The target is a carrier domain-containing protein from Lachnospiraceae.

Target sequence: MEQKEIKDMIKEIVCMISGKKMEIVDDMSLFKYINALDAVYVVMEIEKRTGKNLSGKFKNKSDVMTVNGLTKLLL

Starting nanobody binder, numbered sequentially along the chain: QVQLVESGGGLVQAEGSLRLSCLVSGDIEYVIAMGWYRQAPGKQREFVARIGSSGSLDYADSVRGRFTISKDNSKKTLYLQMGSLQPEDTAVYYCRLSQQGEYWGQGTQVTVSS

Modelled complex:
Amino acid sequence: MEQKEIKDMIKEIVCMISGKKMEIVDDMSLFKYINALDAVYVVMEIEKRTGKNLSGKFKNKSDVMTVNGLTKLLL
Amino acid sequence: QVQLVESGGGLVQAEGSLRLSCLVSGDIEYVIAMGWYRQAPGKQREFVARIGSSGSLDYADSVRGRFTISKDNSKKTLYLQMGSLQPEDTAVYYCRLSQQGEYWGQGTQVTVSS
């Protein structure tokens, strides 16, 4: 997977789960755009499309819940 | 589980056009991206064009304005329309699909004579 396609995928998923068309800033906390329940569904959809397991990768890392943070985990 | 077969390559004169096709077989429920890459003799494989999951299009600077990527979901086919071809476009062109892994075709040769 390449960086640009991962970012494109994450932004599409966030918009899909929230039901909103939004311009998402890569370093902005996703919690500006979605609530905690939506964030769970976002991570589940990422895991489904990529086949990657993200469990336990969020511990003690507040900056992970950005487009850039999630992209780094998926590279 | 997924197979990609490129076609449409060949020999063409400079300033000519070709249309590459990539037939996809198998399940494509979780596609992240589809794209074209190329490898010239003695060089590393390089990115050419991509369609992202949102439908967004990306091109390498060297082909922007000359090449057009598209897809037809009913035919499970990815296309690359190549125009204004130059000798430096000579390469093997590979189709790529990303979904729960990476899939590559076997490649199709494009040769542009001067």

All structures and binding effects here are computed predictions that would need experimental confirmation.

## Mutant 1: Y30Q

Y30Q is predicted to render the binder less sticky toward the target than the starting design, the initial running best. In CDR1, Y30 lies against target K48 and R49. The mutant cannot be placed reliably, but glutamine may lack the broad surface that the ring offers these long side chains.

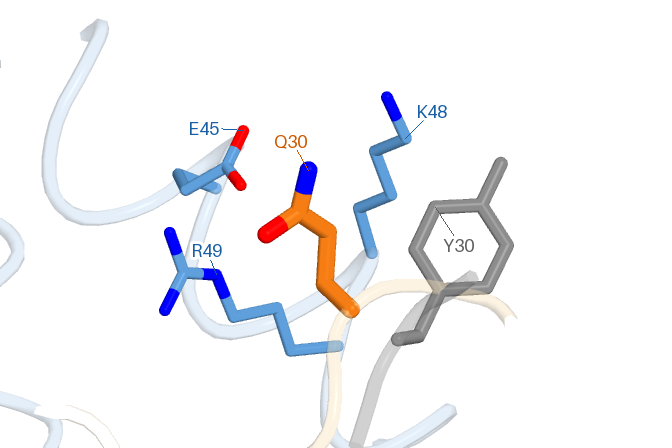
Y30Q beside target E45, K48 and R49, with the old side chain gray, the new one orange and target residues blue. The close-ups each come from a single predicted structure, whose polar contacts are dashed; a bond that most other predictions lack is treated as absent in the text.

## Mutant 2: D58G

The D58G variant is a much weaker predicted binder than the running best. D58, in CDR2, forms a salt bridge with target K4. Glycine removes the charge, which probably explains why no convincing complex emerges.

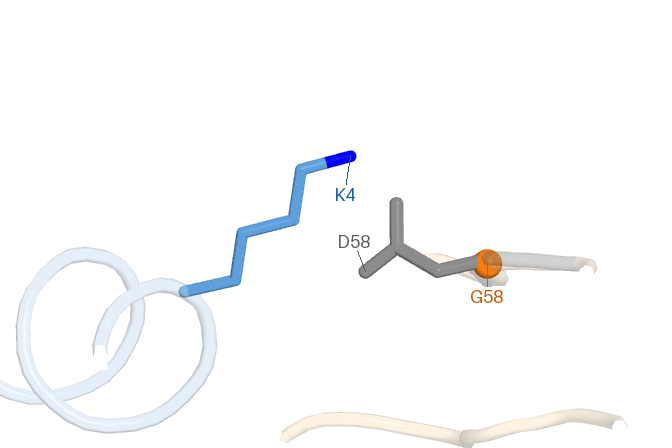
D58G near target K4, overlaid on the earlier pose.

## Mutant 3: S53N

The binder bearing S53N is expected to engage the target far less tightly than the running best does. S53, in CDR2, hydrogen bonds to target E12 and, through its backbone, to D8. The mutant's placement is uncertain; asparagine may disrupt the serine's bonding without adding useful nonpolar contact.

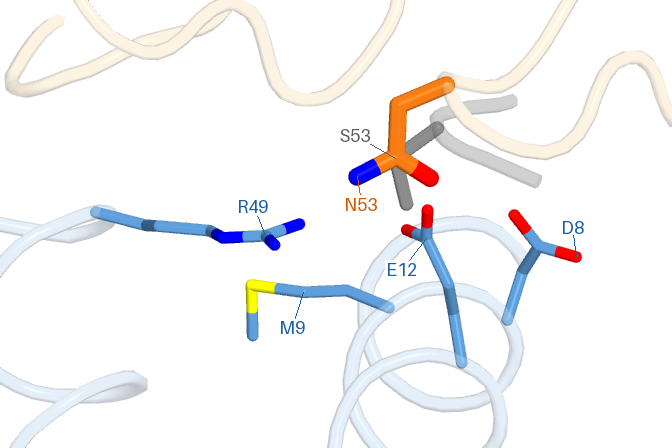
S53N near target D8, M9, E12 and R49, overlaid on the earlier pose.

## Mutant 4: R96Y

What R96Y does to predicted binding is weaken it sharply. R96, in CDR3, forms a salt bridge with target E5. Neutral tyrosine cannot replace that charge pairing, a likely reason the model finds no dependable binding mode.

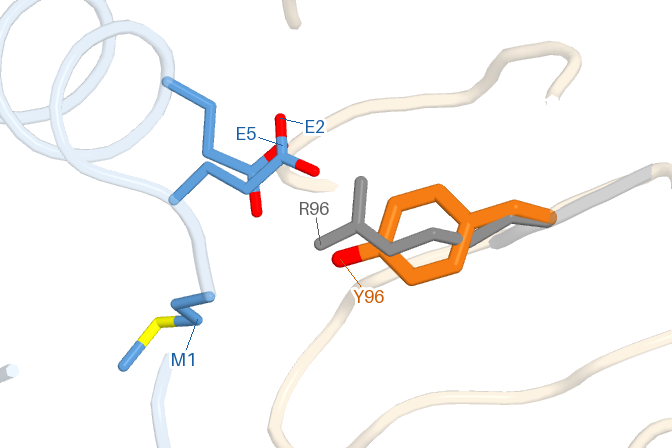
R96Y near target M1, E2 and E5, overlaid on the earlier pose.

## Mutant 5: R50Y

R50Y is computed to be strongly unfavorable for binding. R50, in CDR2, makes salt bridges with target E2 and E5, and with tyrosine the docking becomes uncertain. This acidic patch appears to need positive partners.

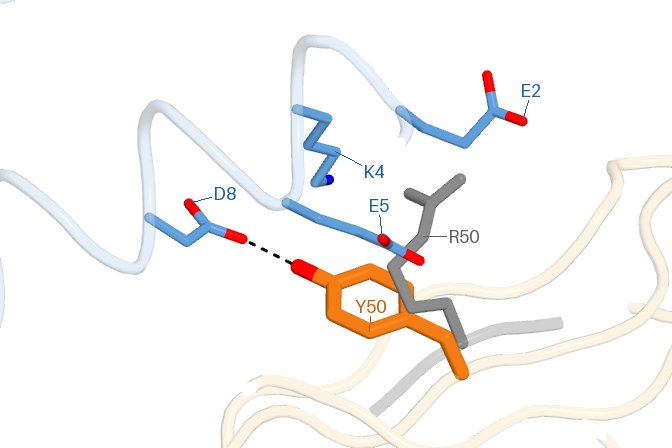
R50Y near target E2, K4, E5 and D8.

## Mutant 6: S98G

Carrying S98G, the binder is greatly impaired in predicted binding relative to the running best. S98, in CDR3, only grazes target M1 and E5, so contacts do not explain the loss. Glycine may loosen the loop, though the modelled complex is too uncertain to tell.

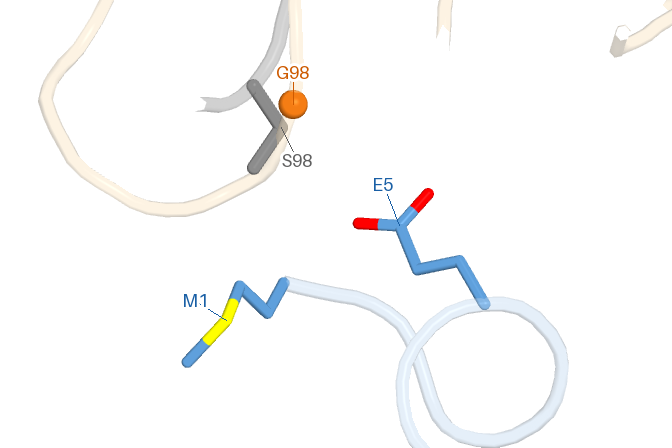
S98G near target M1 and E5, overlaid on the earlier pose.

## Mutant 7: D58E

D58E renders the binder less sticky toward the target in the model. Glutamate keeps the aspartate's salt bridge with target K4 on a longer side chain, so the contacts offer no clear explanation.

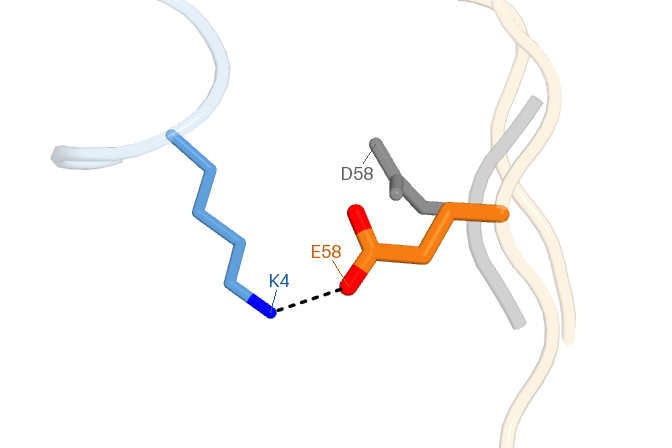
D58E beside target K4.

## Mutant 8: S53Y

The S53Y variant is a stronger predicted binder than the running best. Tyrosine gives up the serine's hydrogen bond to target E12 but keeps the backbone bond to D8. It also rests against target M9, E12, M16 and R49 and hydrogen bonds to R49, as does the backbone of binder V31. Covering the methionines with an aromatic ring plausibly drives the gain. S53Y is carried forward.

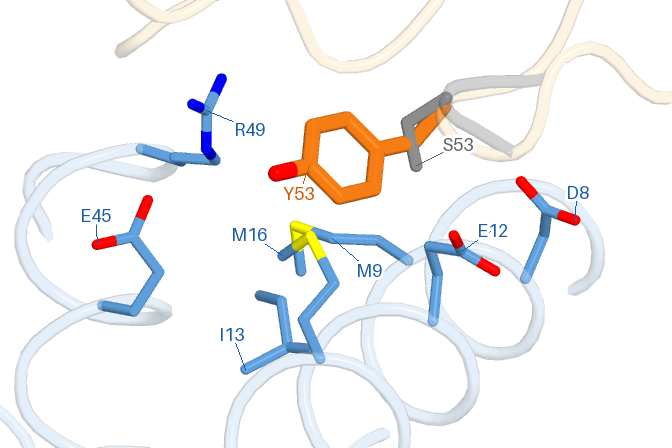
S53Y among target D8, M9, E12, M16 and R49.

## Mutant 9: Y30R

The binder bearing Y30R is predicted to engage the target more tightly than the running best does. Arginine loses the tyrosine's contact with target K48, but still lies along R49 and adds a backbone hydrogen bond to it. Binder R96 gains a salt bridge with target E2, while binder R50 approaches the like charge of target K4. Binder V31 and Q100 lose backbone bonds to R49, and I32 loses touch with it. With so many shifts, no single contact explains the gain. Y30R joins S53Y in the running best.

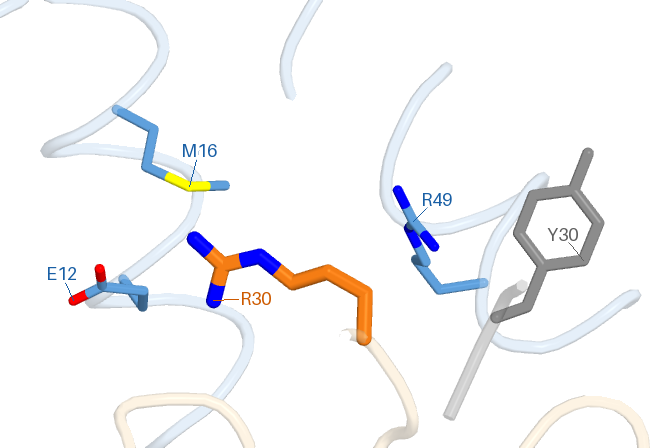
Y30R near target E12, M16 and R49, with the old binder overlaid on the new pose.

## Mutant 10: Y53W

What Y53W does to computed binding is weaken it severely. Y53 now nestles among target M9, E12, I13, M16 and R49, with its backbone bonded to D8. Tryptophan yields no trustworthy complex, perhaps because its double ring is too large for a site that accommodates tyrosine.

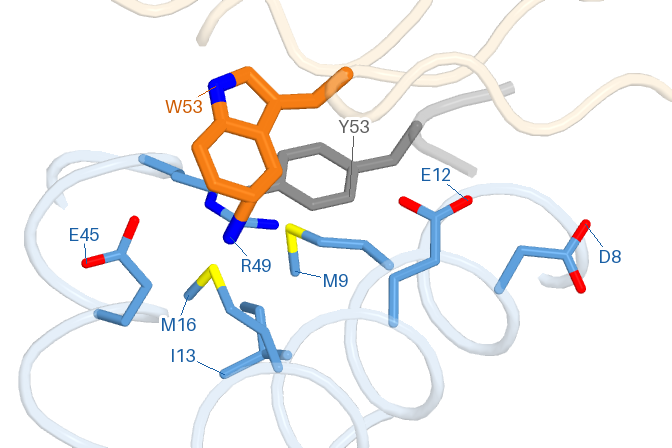
Y53W among target M9, E12, I13, M16 and R49.

## Mutant 11: S98K

S98K is predicted to be highly unfavorable. Lysine might seem a good partner for target E5, which the serine only brushes along with M1, yet the binder no longer docks convincingly. There may be too little room.

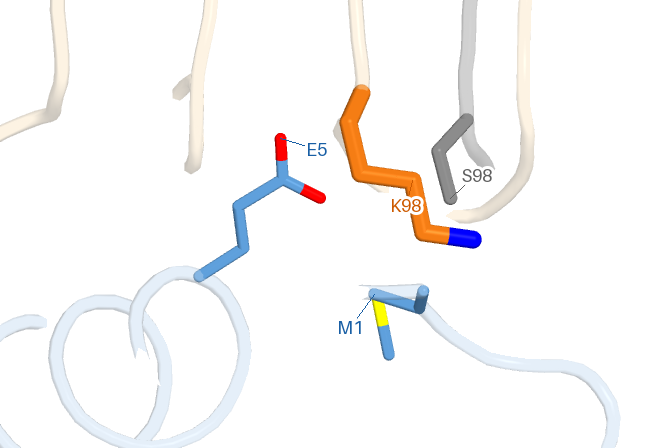
S98K near target M1 and E5.

## Mutant 12: R96Y

Carrying R96Y, the binder is again greatly impaired in predicted binding. In this running best, R96 pairs with both target E2 and E5. Tyrosine once more leaves the complex ill defined, supporting a need for positive charge here.

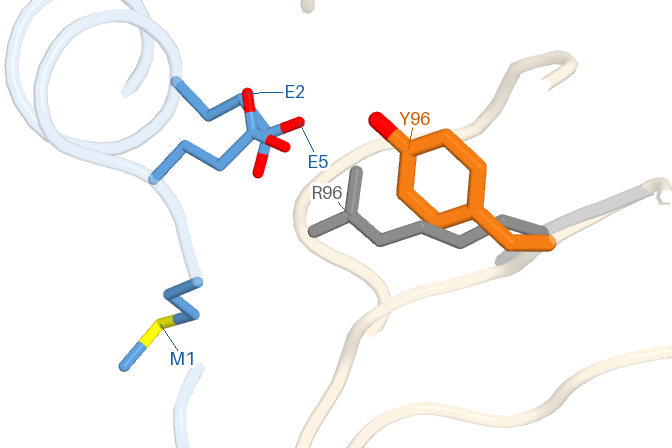
R96Y near target M1, E2 and E5, overlaid on the earlier pose.

## Mutant 13: Q100E

Q100E is expected to render the binder far less sticky toward the target. Q100, in CDR3, hydrogen bonds to the backbone of target K48 and touches T50 and G51. The mutant has no reliable placement. Glutamate is similar in shape but cannot donate a side-chain hydrogen bond, which a backbone carbonyl would require.

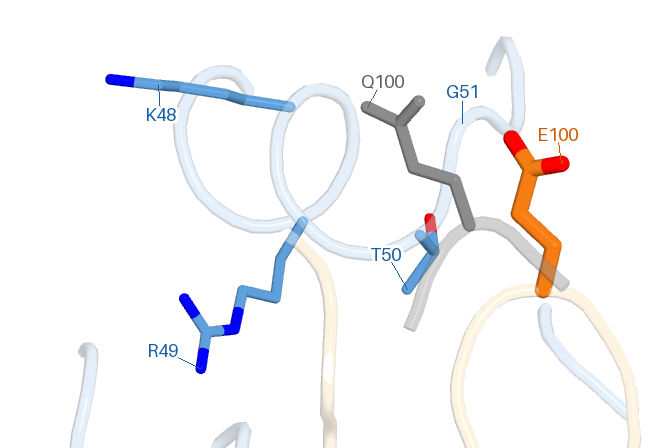
Q100E beside target K48, R49, T50 and G51.

## Mutant 14: D58E

The D58E variant is this time about equal to the running best in predicted binding. Both acids lie against target K4 and form a salt bridge with it, although binder S56 loses its hydrogen bond to target D8 in the mutant. The extra length helps in neither background, and D58 stays.

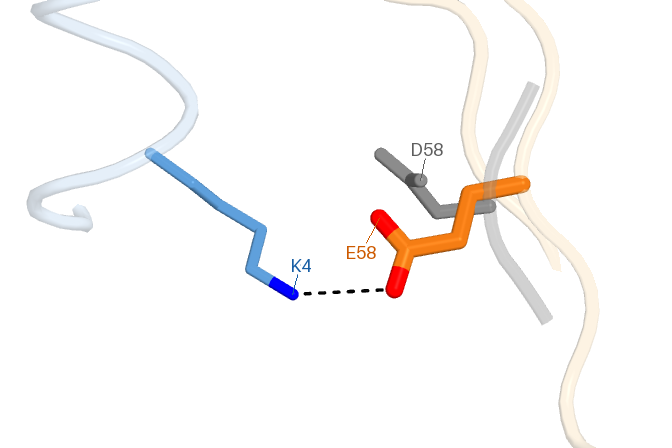
D58E beside target K4.

## Mutant 15: S98R

The binder bearing S98R is modelled to engage the target far less tightly than the running best does. Replacing the serine's glancing contact with target M1 and E5 again leaves the docking uncertain. Since glycine, lysine and arginine all fare badly, serine may support the loop's shape while taking up little space.

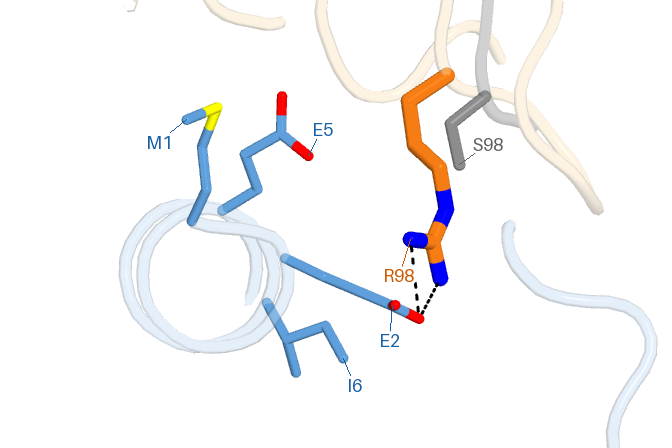
S98R near target M1, E2, E5 and I6.

## Mutant 16: S54M

What S54M does to predicted binding is weaken it greatly. S54, in CDR2, hydrogen bonds to target D8 through both backbone and side chain, and touches E12. Methionine gives no credible complex, probably because it puts nonpolar bulk where a hydroxyl meets an acid.

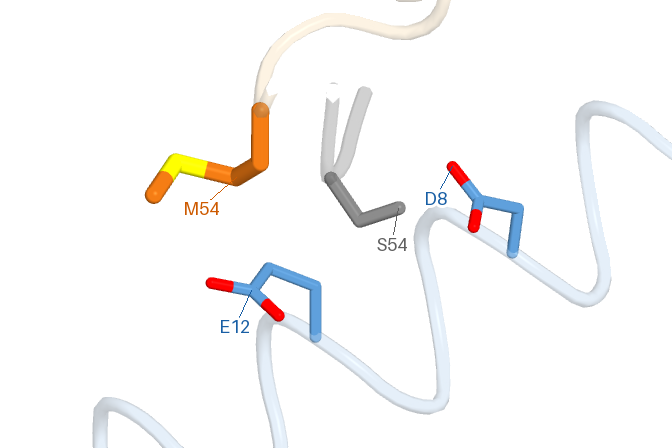
S54M near target D8 and E12, overlaid on the earlier pose.

## Mutant 17: R30E

R30E is computed to be very unfavorable. R30 lies along target R49 and bonds to it through the backbone. Glutamate could in principle pair with R49, but no dependable pose results. Repulsion from target E12 and E45 may outweigh that attraction.

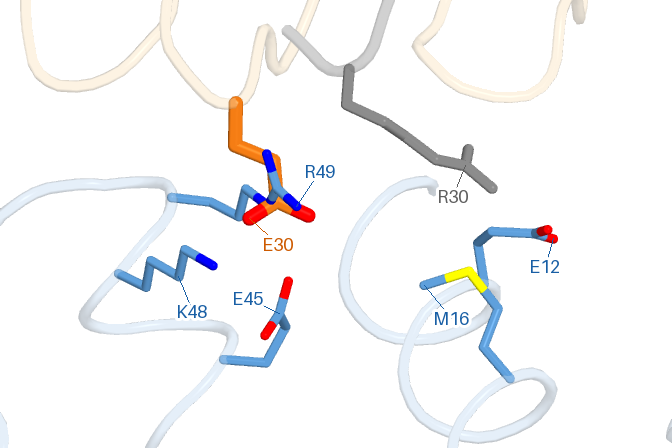
R30E near target E12, E45, K48 and R49, overlaid on the earlier pose.

## Mutant 18: R30N

Carrying R30N, the binder is impaired in predicted binding relative to the running best. Asparagine touches target K48 and R49 but loses the backbone bond to R49, which binder V31 regains. Binder I32 trades target M1 for R49, binder Y37 gains contact with target E2, and binder R50 draws back from target K4 and E5. Across the position 30 variants, a long, positive side chain appears to suit best.

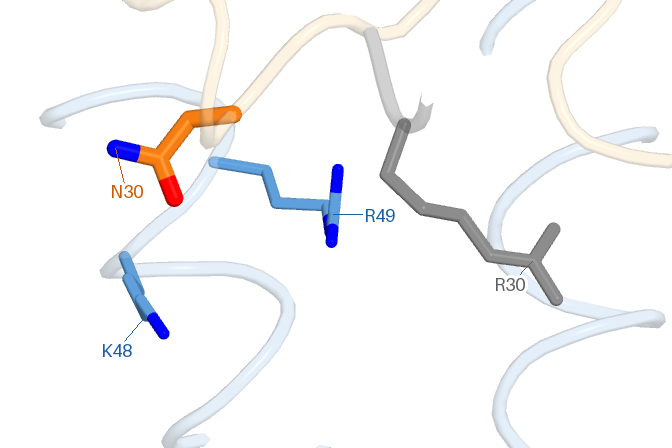
R30N beside target K48 and R49, with the old binder overlaid on the new pose.

## Mutant 19: G52L

G52L is predicted to render the binder stickier toward the target. G52, in CDR2, scarcely reaches target D8, whereas leucine sits against both E5 and D8, probably filling a gap beside their aliphatic portions. Binder Q100 regains its backbone bond with target R49, although binder S56 loses its bond to target D8 and binder R96 its salt bridge with target E2. G52L is carried forward.

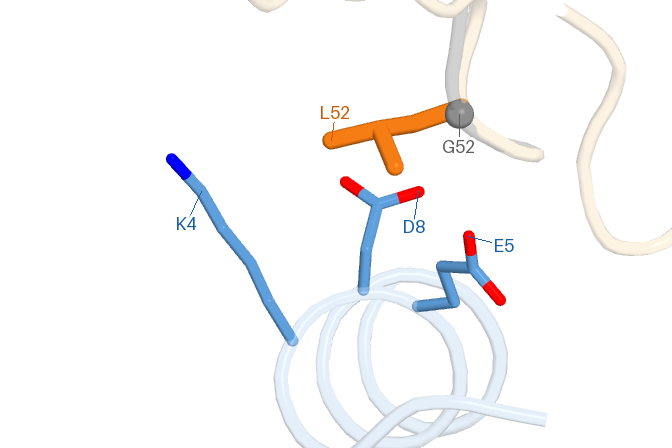
G52L beside target K4, E5 and D8.

## What the predictions favor

The best design overall carries Y30R + G52L + S53Y. It is predicted to bind far better than the starting design, with a confidently modelled interface.

Final sequence: QVQLVESGGGLVQAEGSLRLSCLVSGDIERVIAMGWYRQAPGKQREFVARILYSGSLDYADSVRGRFTISKDNSKKTLYLQMGSLQPEDTAVYYCRLSQQGEYWGQGTQVTVSS

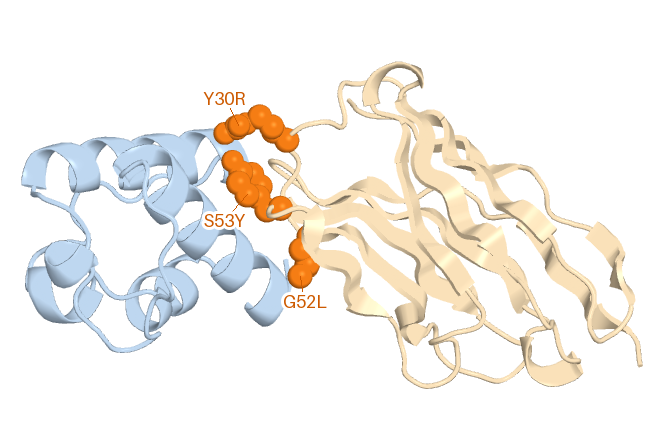
The final complex, with the target pale blue, the binder pale orange and the substituted side chains as orange spheres.

The predictions favor matching the charges near the target's N-terminus: arginines at binder positions 50 and 96 for the E2 and E5 patch, and an acid, preferably aspartate, at 58 for K4. Along the same helix, they favor leucine at 52 against target E5 and D8, tyrosine at 53 over M9, E12 and I13, and serine at 54 to hydrogen bond with D8.

Around target K48 and R49, glutamine at binder position 100 suits the exposed backbone. Arginine is preferred at 30, where in the final model it forms a salt bridge with target E45 despite the like charge of R49.

The models argue against removing the salt bridges at binder positions 50, 58 and 96, placing an acid at 30 or 100, using a neutral amide at 30 or 53, or adding bulk with tryptophan at 53 or methionine at 54. They also favor keeping S98, even though it makes little direct contact.